Reading a nanobody interface, one replacement at a time

The target is a PAAR domain-containing protein from Pseudomonas kielensis, with this sequence: MRRYNITVGAKTTVNGTVRTGYGSWTIDGQAIACEGDEVECPACDSTGVIVCDGPHLPELMGGRAAALDGDLCHCKCDPPPRLIANQTTIIAS
The binder is a nanobody, and its starting sequence, the first parent sequence, is: QVQLQESGGGLVQAGGSLRLSCAASRSIDSFLPMNWYRQPPGMQRELVATITSDGDTDYADSVKGRFTISRDRARNTVYLQMNSLKPEDTGVYYCNAQLADYETKSLKAYWGQGTQVTVSS

Predicted starting complex, target first:
């Protein structure tokens, strides 16, 4: 099944928060997050980065793949937390 | 501005079929993708089926093999053929269309008003 795009402000499975987005594209005024964007993780008291997990469609948001629901937050947590989309109306295509 | 209008819902016995339609006020070639969602009673709205601009389709696991999304470009209409219906398929079905708005650099979604599907046992 297709997965939802991630924007700034989205949470992780351990209540981390996506803090940066990439490029100028938005959903409902929130910047679209991509691989490499920063995630604040209070569970391990570190700043992580988004790492894509599973199939991703090519995306030309300045050369970085758009993050999707269920992608990884590579922080100090083991196992890495997963992103939870904060919107369910825009699907990666 | 995009307007979407669903039709074809109704009451049907378990094992029956329905075909939903979603007529768009503009060419459906403009959309990236078009989708069917449903909202079962007392539950959150959930994605059911997707058709992309290239014609690729995808389905929720709960409807695979029973539901088929398709389109008629000449009529600016997307369909959901629903076969082997079950009581758990009961809900309000919504058409959804996505657009990239290059002027504002935003991805936007447009929704229809919904059509009720009720599957009795």
């Amino acid at each position: 099944m297709r997965r939802y795009n991630i924007t700034v402000g989205a949470k992780t499975t351990v209540n981390g928060t996506v803090r940066t987005g990439y490029g100028s594209w938005t959903i409902d005024g929130q910047a679209i997050a991509c691989e490499g964007d920063e995630v604040e993780c209070p569970a391990c008291d570190s700043t992580g980065v988004i790492v894509c997990d599973g199939p991703h469609l090519p995306e030309l948001m300045g050369g970085r793949a758009a993050a999707l629901d269920g992608d990884l937050c590579h922080c100090k947590c083991d196992p890495p937390p997963r992103l939870i989309a904060n919107q369910t109306t825009i699907i990666a295509s | 501005q995009v307007q979407l209008q669903e039709s074809g819902g109704g009451l049907v016995q378990a094992g029956g079929s329905l075909r939903l339609s979603c007529a768009a006020s503009r060419s459906i070639d403009s959309f990236l993708p078009m989708n069917w969602y449903r909202q079962p009673p007392g539950m959150q709205r959930e994605l059911v089926a997707t058709i992309t601009s290239d014609g690729d389709t995808d389905y929720a696991d709960s409807v695979k093999g029973r539901f088929t999304i398709s389109r008629d470009r000449a009529r600016n209409t997307v369909y959901l053929q629903m076969n082997s219906l079950k009581p758990e398929d009961t809900g309000v079905y919504y058409c959804n269309a996505q657009l990239a708005d290059y002027e504002t650099k935003s991805l936007k979604a447009y929704w229809g008003q919904g059509t009720q599907v009720t599957v009795s046992s």
Every structure, contact and ranking described here was computed from models, and nothing was measured at the bench.

The first mutant carried two replacements, N35D in CDR1 and L107F in CDR3 (binder residues are numbered sequentially along the chain). N35 only brushed the target's I91. L107 sat against W25, I27, I32 and I90 of the target, and its backbone hydrogen-bonded with that of T26. The mutant was strongly disfavored by the calculation, and the parent sequence stayed. The model no longer placed the binder with confidence, so no new contacts can be read. A new charge at 35 or a bulkier ring at 107 could be responsible; the pair cannot be separated.

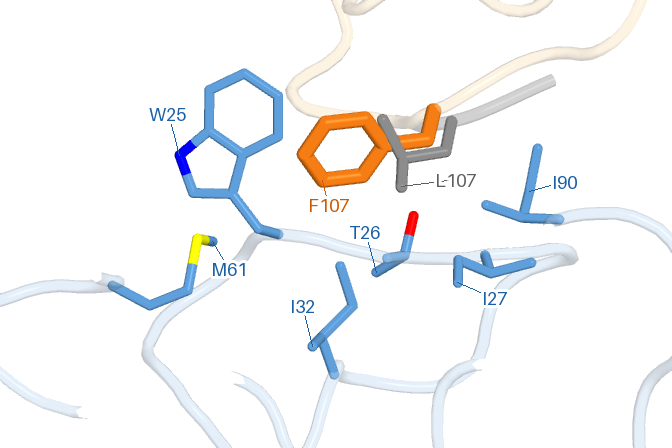
L107F, with the old side chain in gray, the new one in orange and target residues W25, T26, I27, I32, M61 and I90 in blue. Here and below, any dashes link polar atoms that lie close in one sampled model; some don't hold up in repeat predictions, and the text doesn't count them.

Another mutant combined Y59Q in CDR2 with Y102L and S106T in CDR3. Y59 had no steady contact, Y102 lay against the target's W25, and S106 only grazed W25 and T26. The set was predicted to be neutral, and it was not carried forward. L102 still covered W25, and T106 gained a hydrogen bond with T26, but the binder's D58 lost its contacts with R2. Gains and losses may have roughly cancelled.

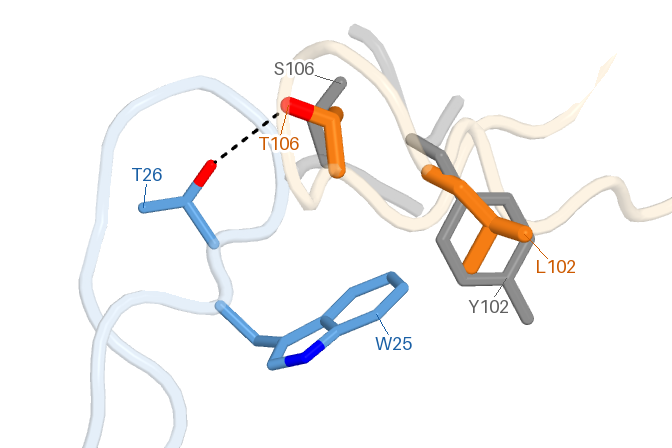
S106T and Y102L, shown with target residues W25 and T26.

Q98V was then tried alone. Q98, in CDR3, rested on the target's I90, and its side chain hydrogen-bonded to the backbone of I91. The replacement was predicted to be severely damaging, so Q98 was kept. The binder lost its confident placement. Valine has a similar reach into a greasy surface but cannot hydrogen-bond through its side chain, which is the likely reason.

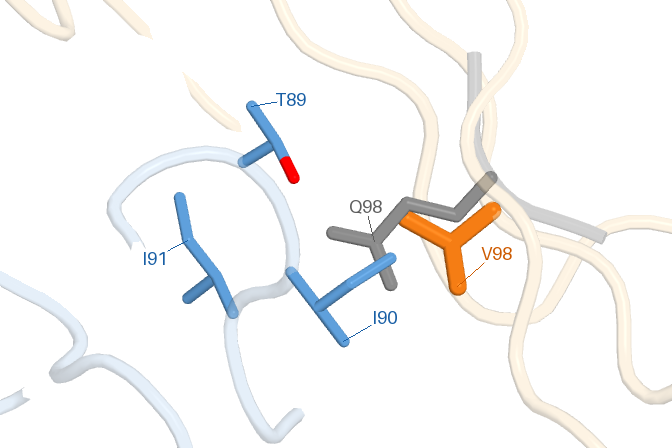
Q98V, shown with target residues T89, I90 and I91.

Q98V came back alongside S106T and A109G, all in CDR3. Q98 and S106 had the contacts already described, while A109 sat against the target's T89. This mutant ranked far worse than the parent sequence, which was retained. Again there was no reliable pose. Q98V alone had been just as costly, so the result says little about T106 or G109.

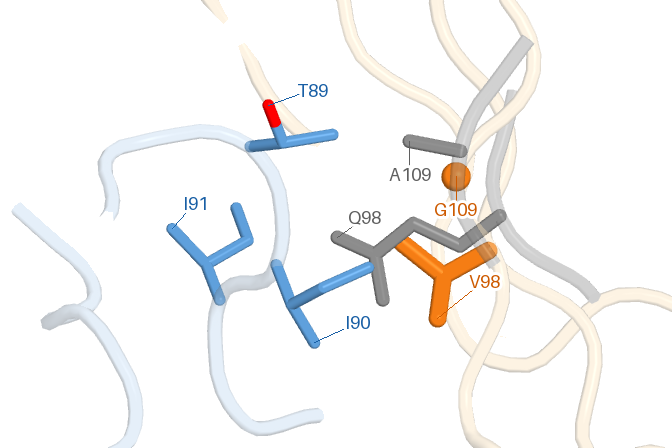
Q98V and A109G, shown with target residues T89, I90 and I91.

The next mutant held D56Y in CDR2 with A100I and A109T in CDR3. D56 had no steady contact, A100 touched the target's W25, and A109 touched T89. The calculation predicted much weaker binding, and none of the three was kept. The pose was lost here too. All three new side chains are larger than the old ones, so crowding is a fair guess, but which one mattered is unknown.

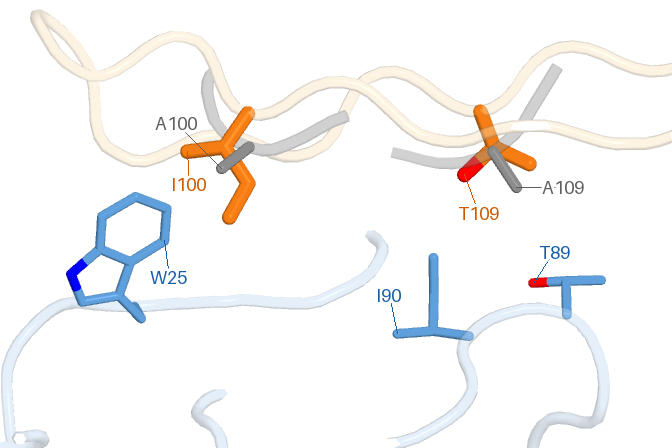
A100I and A109T, laid onto the earlier design's pose, with target residues W25, T89 and I90.

P33E in CDR1 was paired with Q98V. P33 lay against the target's S93, and Q98 still held I90 and the backbone of I91. The pair was predicted to be highly deleterious, and the parent sequence stood. With no confident placement, the new contacts are unknown. Q98V alone had done as much harm, so the effect of E33's negative charge remains hidden.

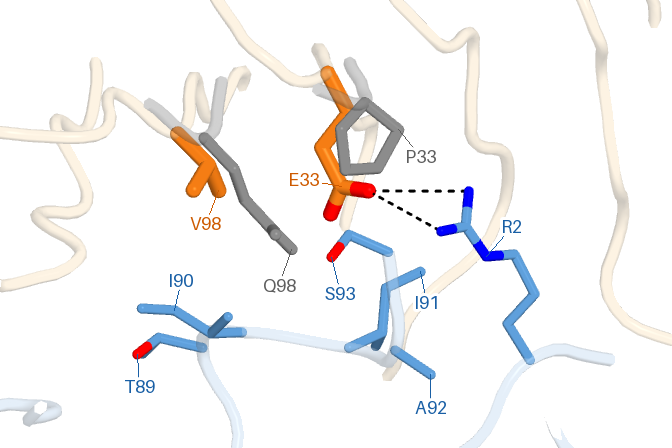
Q98V and P33E, shown with target residues R2, T89, I90, I91, A92 and S93.

T50I was a single replacement in CDR2, where T50 lightly touched the target's R2 and I91. It was predicted to be tolerated, with no clear change in rank, and T50 stayed. I50 made fuller contact with M1, R2 and I91, and the binder's D56 formed a salt bridge with R2. Against that, D58 lost its hydrogen bond to the backbone of M1 and its contact with R2. The larger greasy side chain probably gained surface at 50 while costing something nearby.

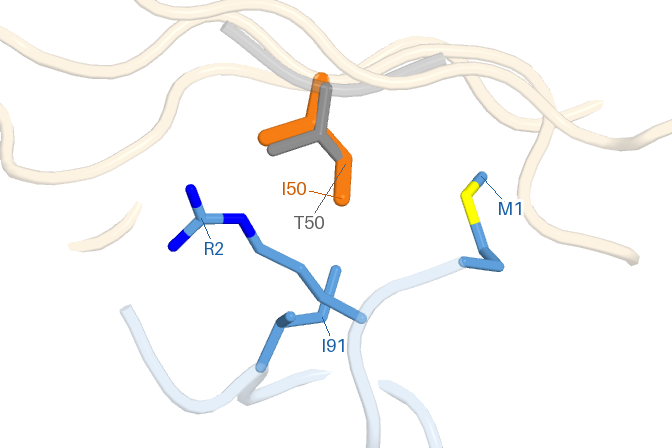
T50I, shown with target residues M1, R2 and I91.

L107F was tried again, this time with N96D, also in CDR3. N96 only skimmed the target's T89, while L107 filled the patch made by W25, I27, I32 and I90. The mutant ranked worse, and neither replacement was adopted. F107 kept all of L107's contacts and added M61, and D96 still skimmed T89. The contacts therefore do not explain the drop, though D96's added charge or the bulk of F107 might.

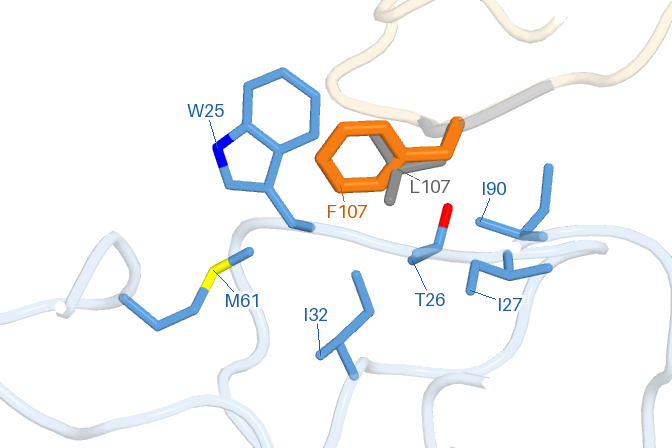
L107F, shown with target residues W25, T26, I27, I32, M61 and I90.

N96S put a shorter side chain at the same position, where N96 made only that slight contact with T89. By itself, this replacement was predicted to strengthen binding, and S96 entered the parent sequence. S96 had no steady contact with the target at all. The contacts offer no explanation; an effect on the loop itself is possible but not shown.

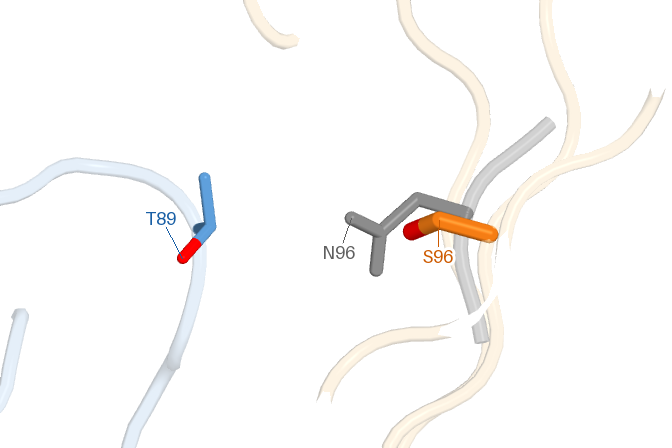
N96S, shown with target residue T89.

Y59Q and A100S were tested on that new parent sequence. Y59 now made a hydrogen bond to R2 of the target through its backbone, and A100 touched W25. The calculation saw no clear difference, and the parent sequence was unchanged. Q59 lost the contact with R2, while S100 remained against W25. Serine is nearly as small as alanine, which fits its keeping that place.

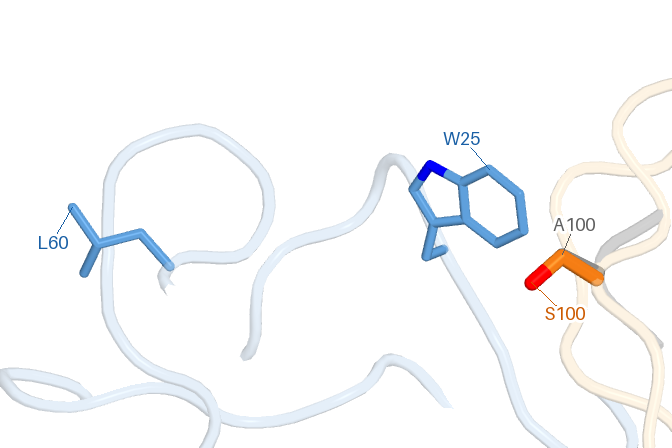
A100S, shown with target residues W25 and L60.

Two tyrosines followed in CDR1, L32Y and P33Y. L32 brushed the target's S93, and P33 rested on it. The mutant was predicted to weaken binding, so L32 and P33 were kept. Y33 in fact reached R2, I91, A92 and S93 and hydrogen-bonded to the backbone of A92. Y32 lost its touch on S93, however, and the binder's L47 and Y59 lost contacts with R2. The bulky rings may have disturbed neighboring contacts, so more contact at one position did not mean a better rank.

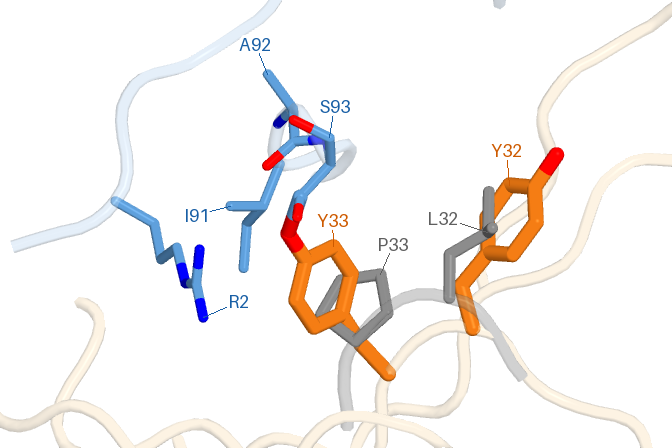
P33Y and L32Y, shown with target residues R2, I91, A92 and S93.

Q98V and A109G were then paired on the parent sequence carrying S96. Q98 still touched I90 and hydrogen-bonded to the backbone of I91, while A109 lightly met T89 and I90. The pair was disfavored by the calculation and was dropped. This time the pose held. V98 stayed on I90 without the hydrogen bond to I91, and G109 kept the light contacts of A109. The missing polar contact at 98 is the likelier cause, though the pair does not prove it.

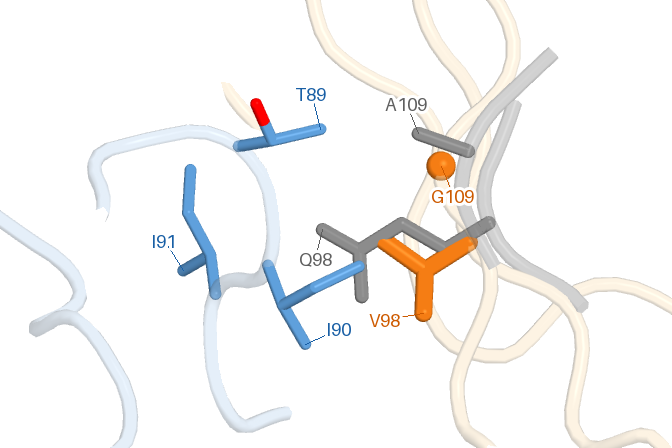
Q98V and A109G, shown with target residues T89, I90 and I91.

T52S in CDR2 was joined with Q98N in CDR3. T52 had no steady contact, and Q98 had the same hold on I90 and I91. The mutant was predicted to be beneficial, and both replacements passed into the parent sequence. N98 stayed on I90, and its side chain hydrogen-bonded to the backbones of both T89 and I91; S52 now touched S93. Asparagine keeps the amide that valine lacks, which may have helped, but S52 could share the credit.

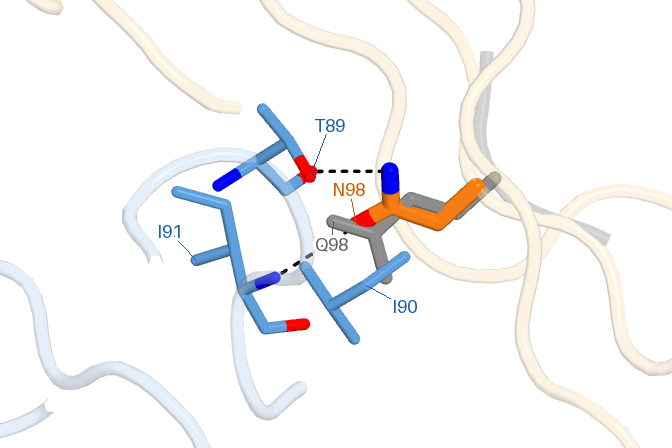
Q98N, shown with target residues T89, I90 and I91.

A109L changed one residue, the alanine in CDR3 that rested on the target's T89. It was predicted to be severely deleterious, and A109 stayed. The model gave no dependable placement. Leucine is much larger than alanine, so a lack of room beside T89 is the simplest inference.

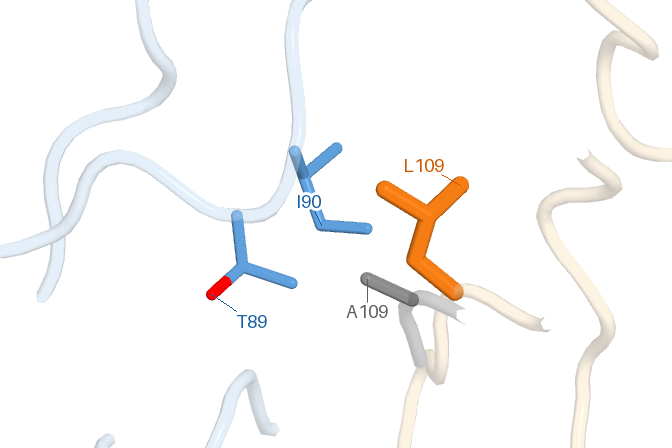
A109L, shown with target residues T89 and I90.

Three replacements came together in P33S, T50I and S106T. P33 touched the target's I91 and S93, T50 lightly touched R2 and I91, and S106 grazed W25 and T26. The set ranked better than the parent sequence, and all three were carried forward. I50 sat more fully on R2 and I91, T106 hydrogen-bonded with T26, and S33 kept only a slight touch on S93. Greasy surface at 50 and the polar contact at 106 may have contributed, but no single replacement can be credited.

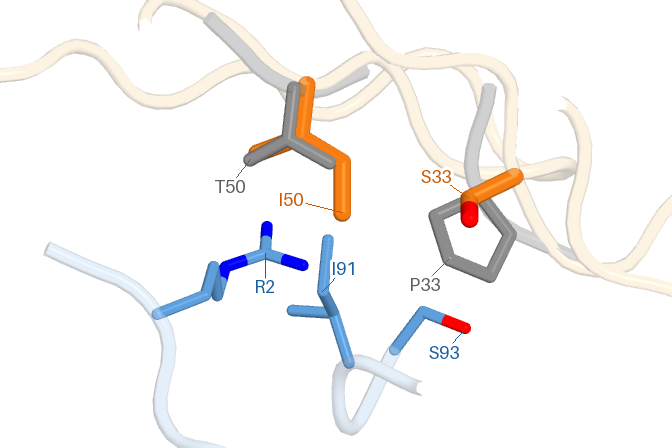
T50I and P33S, shown with target residues R2, I91 and S93.

S52V and A109G were next. S52 made light contact with the target's R2 and S93, and A109 with T89 and I90. The pair was predicted to be advantageous, and V52 and G109 joined the parent sequence. V52 pressed more fully on R2 and S93, while G109 kept its light contacts. The larger greasy side chain at 52 may explain the gain, although G109 was not tested apart from it.

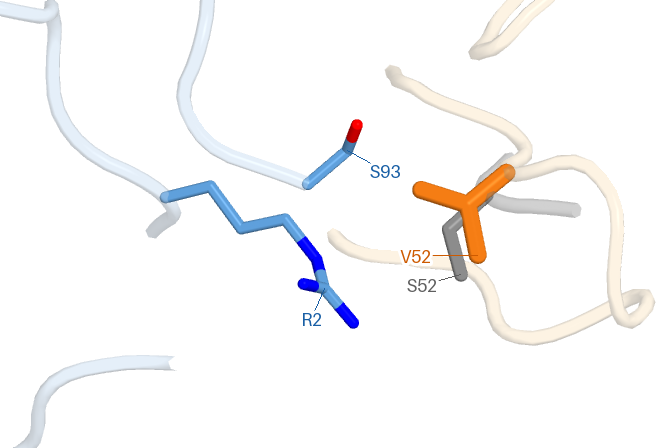
S52V, shown with target residues R2 and S93.

N98D and L107I both touched the heart of CDR3. N98 rested on I90 and hydrogen-bonded to the backbones of T89 and I91; L107 covered W25, I27, I32 and I90. The calculation strongly disfavored the mutant, and both old residues remained. D98 lost the hydrogen bond to T89, I107 no longer reached I27 or I32, and the binder's N35 lost its contact with I91. A negative charge in place of a neutral amide and a different greasy shape are both plausible causes.

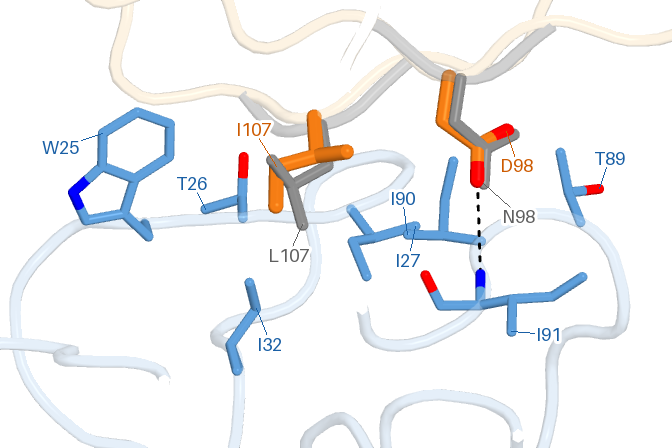
L107I and N98D, shown with target residues W25, T26, I27, I32, T89, I90 and I91.

G109D placed an acid where G109 had lightly met T89 and I90. Alone, it was predicted to be damaging, and G109 was kept. D109 actually gained a hydrogen bond with T89 and fuller contact with both residues. Those contacts do not explain the loss; the cost of burying a charge is one possibility.

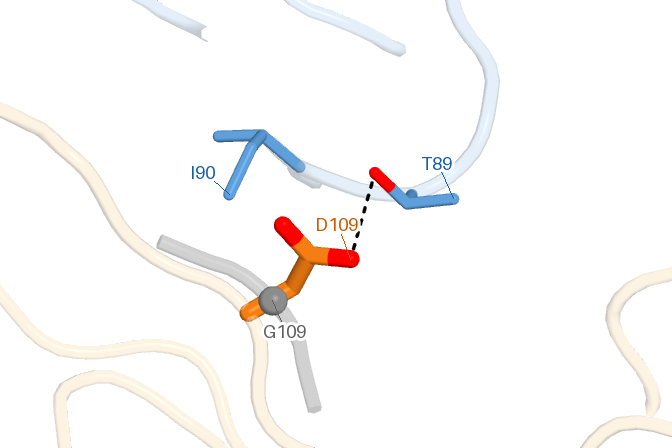
G109D, shown with target residues T89 and I90.

The best-ranked sequence was therefore the parent sequence carrying P33S, T50I, T52V, N96S, Q98N, S106T and A109G, predicted to bind far better than the start: QVQLQESGGGLVQAGGSLRLSCAASRSIDSFLSMNWYRQPPGMQRELVAIIVSDGDTDYADSVKGRFTISRDRARNTVYLQMNSLKPEDTGVYYCSANLADYETKTLKGYWGQGTQVTVSS

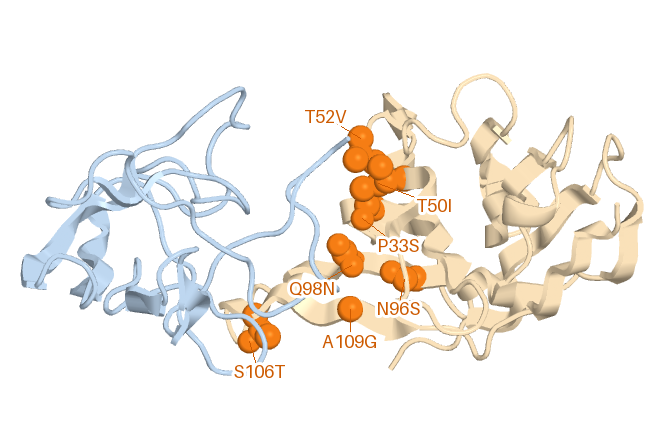
The whole final complex, with the target in pale blue, the binder in pale orange and the side chains that differ from the start as orange spheres.

For this target, the predictions favor a greasy CDR3 anchor, a neutral polar neighbor and a close-fitting CDR2. At 107, leucine covers W25, I27, I32 and I90; phenylalanine and isoleucine appeared only in disfavored mutants, always with other replacements. Position 98 wants a neutral amide that can hydrogen-bond to the backbone around I91. Valine alone was strongly disfavored, and aspartate fared badly alongside L107I. Position 109 wants to stay small, since leucine and aspartate each failed alone. Small residues at 100 and either tyrosine or leucine at 102 suit W25, and threonine at 106 can add a hydrogen bond with T26.

In CDR2, isoleucine at 50 and valine at 52 give greasy contact near R2, I91 and S93, though isoleucine alone was neutral and valine came with G109. The acids D56 and D58 suit the positive charge of R2, and D58 also holds M1. Serine at 96 was favored alone, for reasons the contacts do not show. The main things to avoid are bulk at 109, loss of the amide at 98, and the assumption that more contacts must mean a better binder.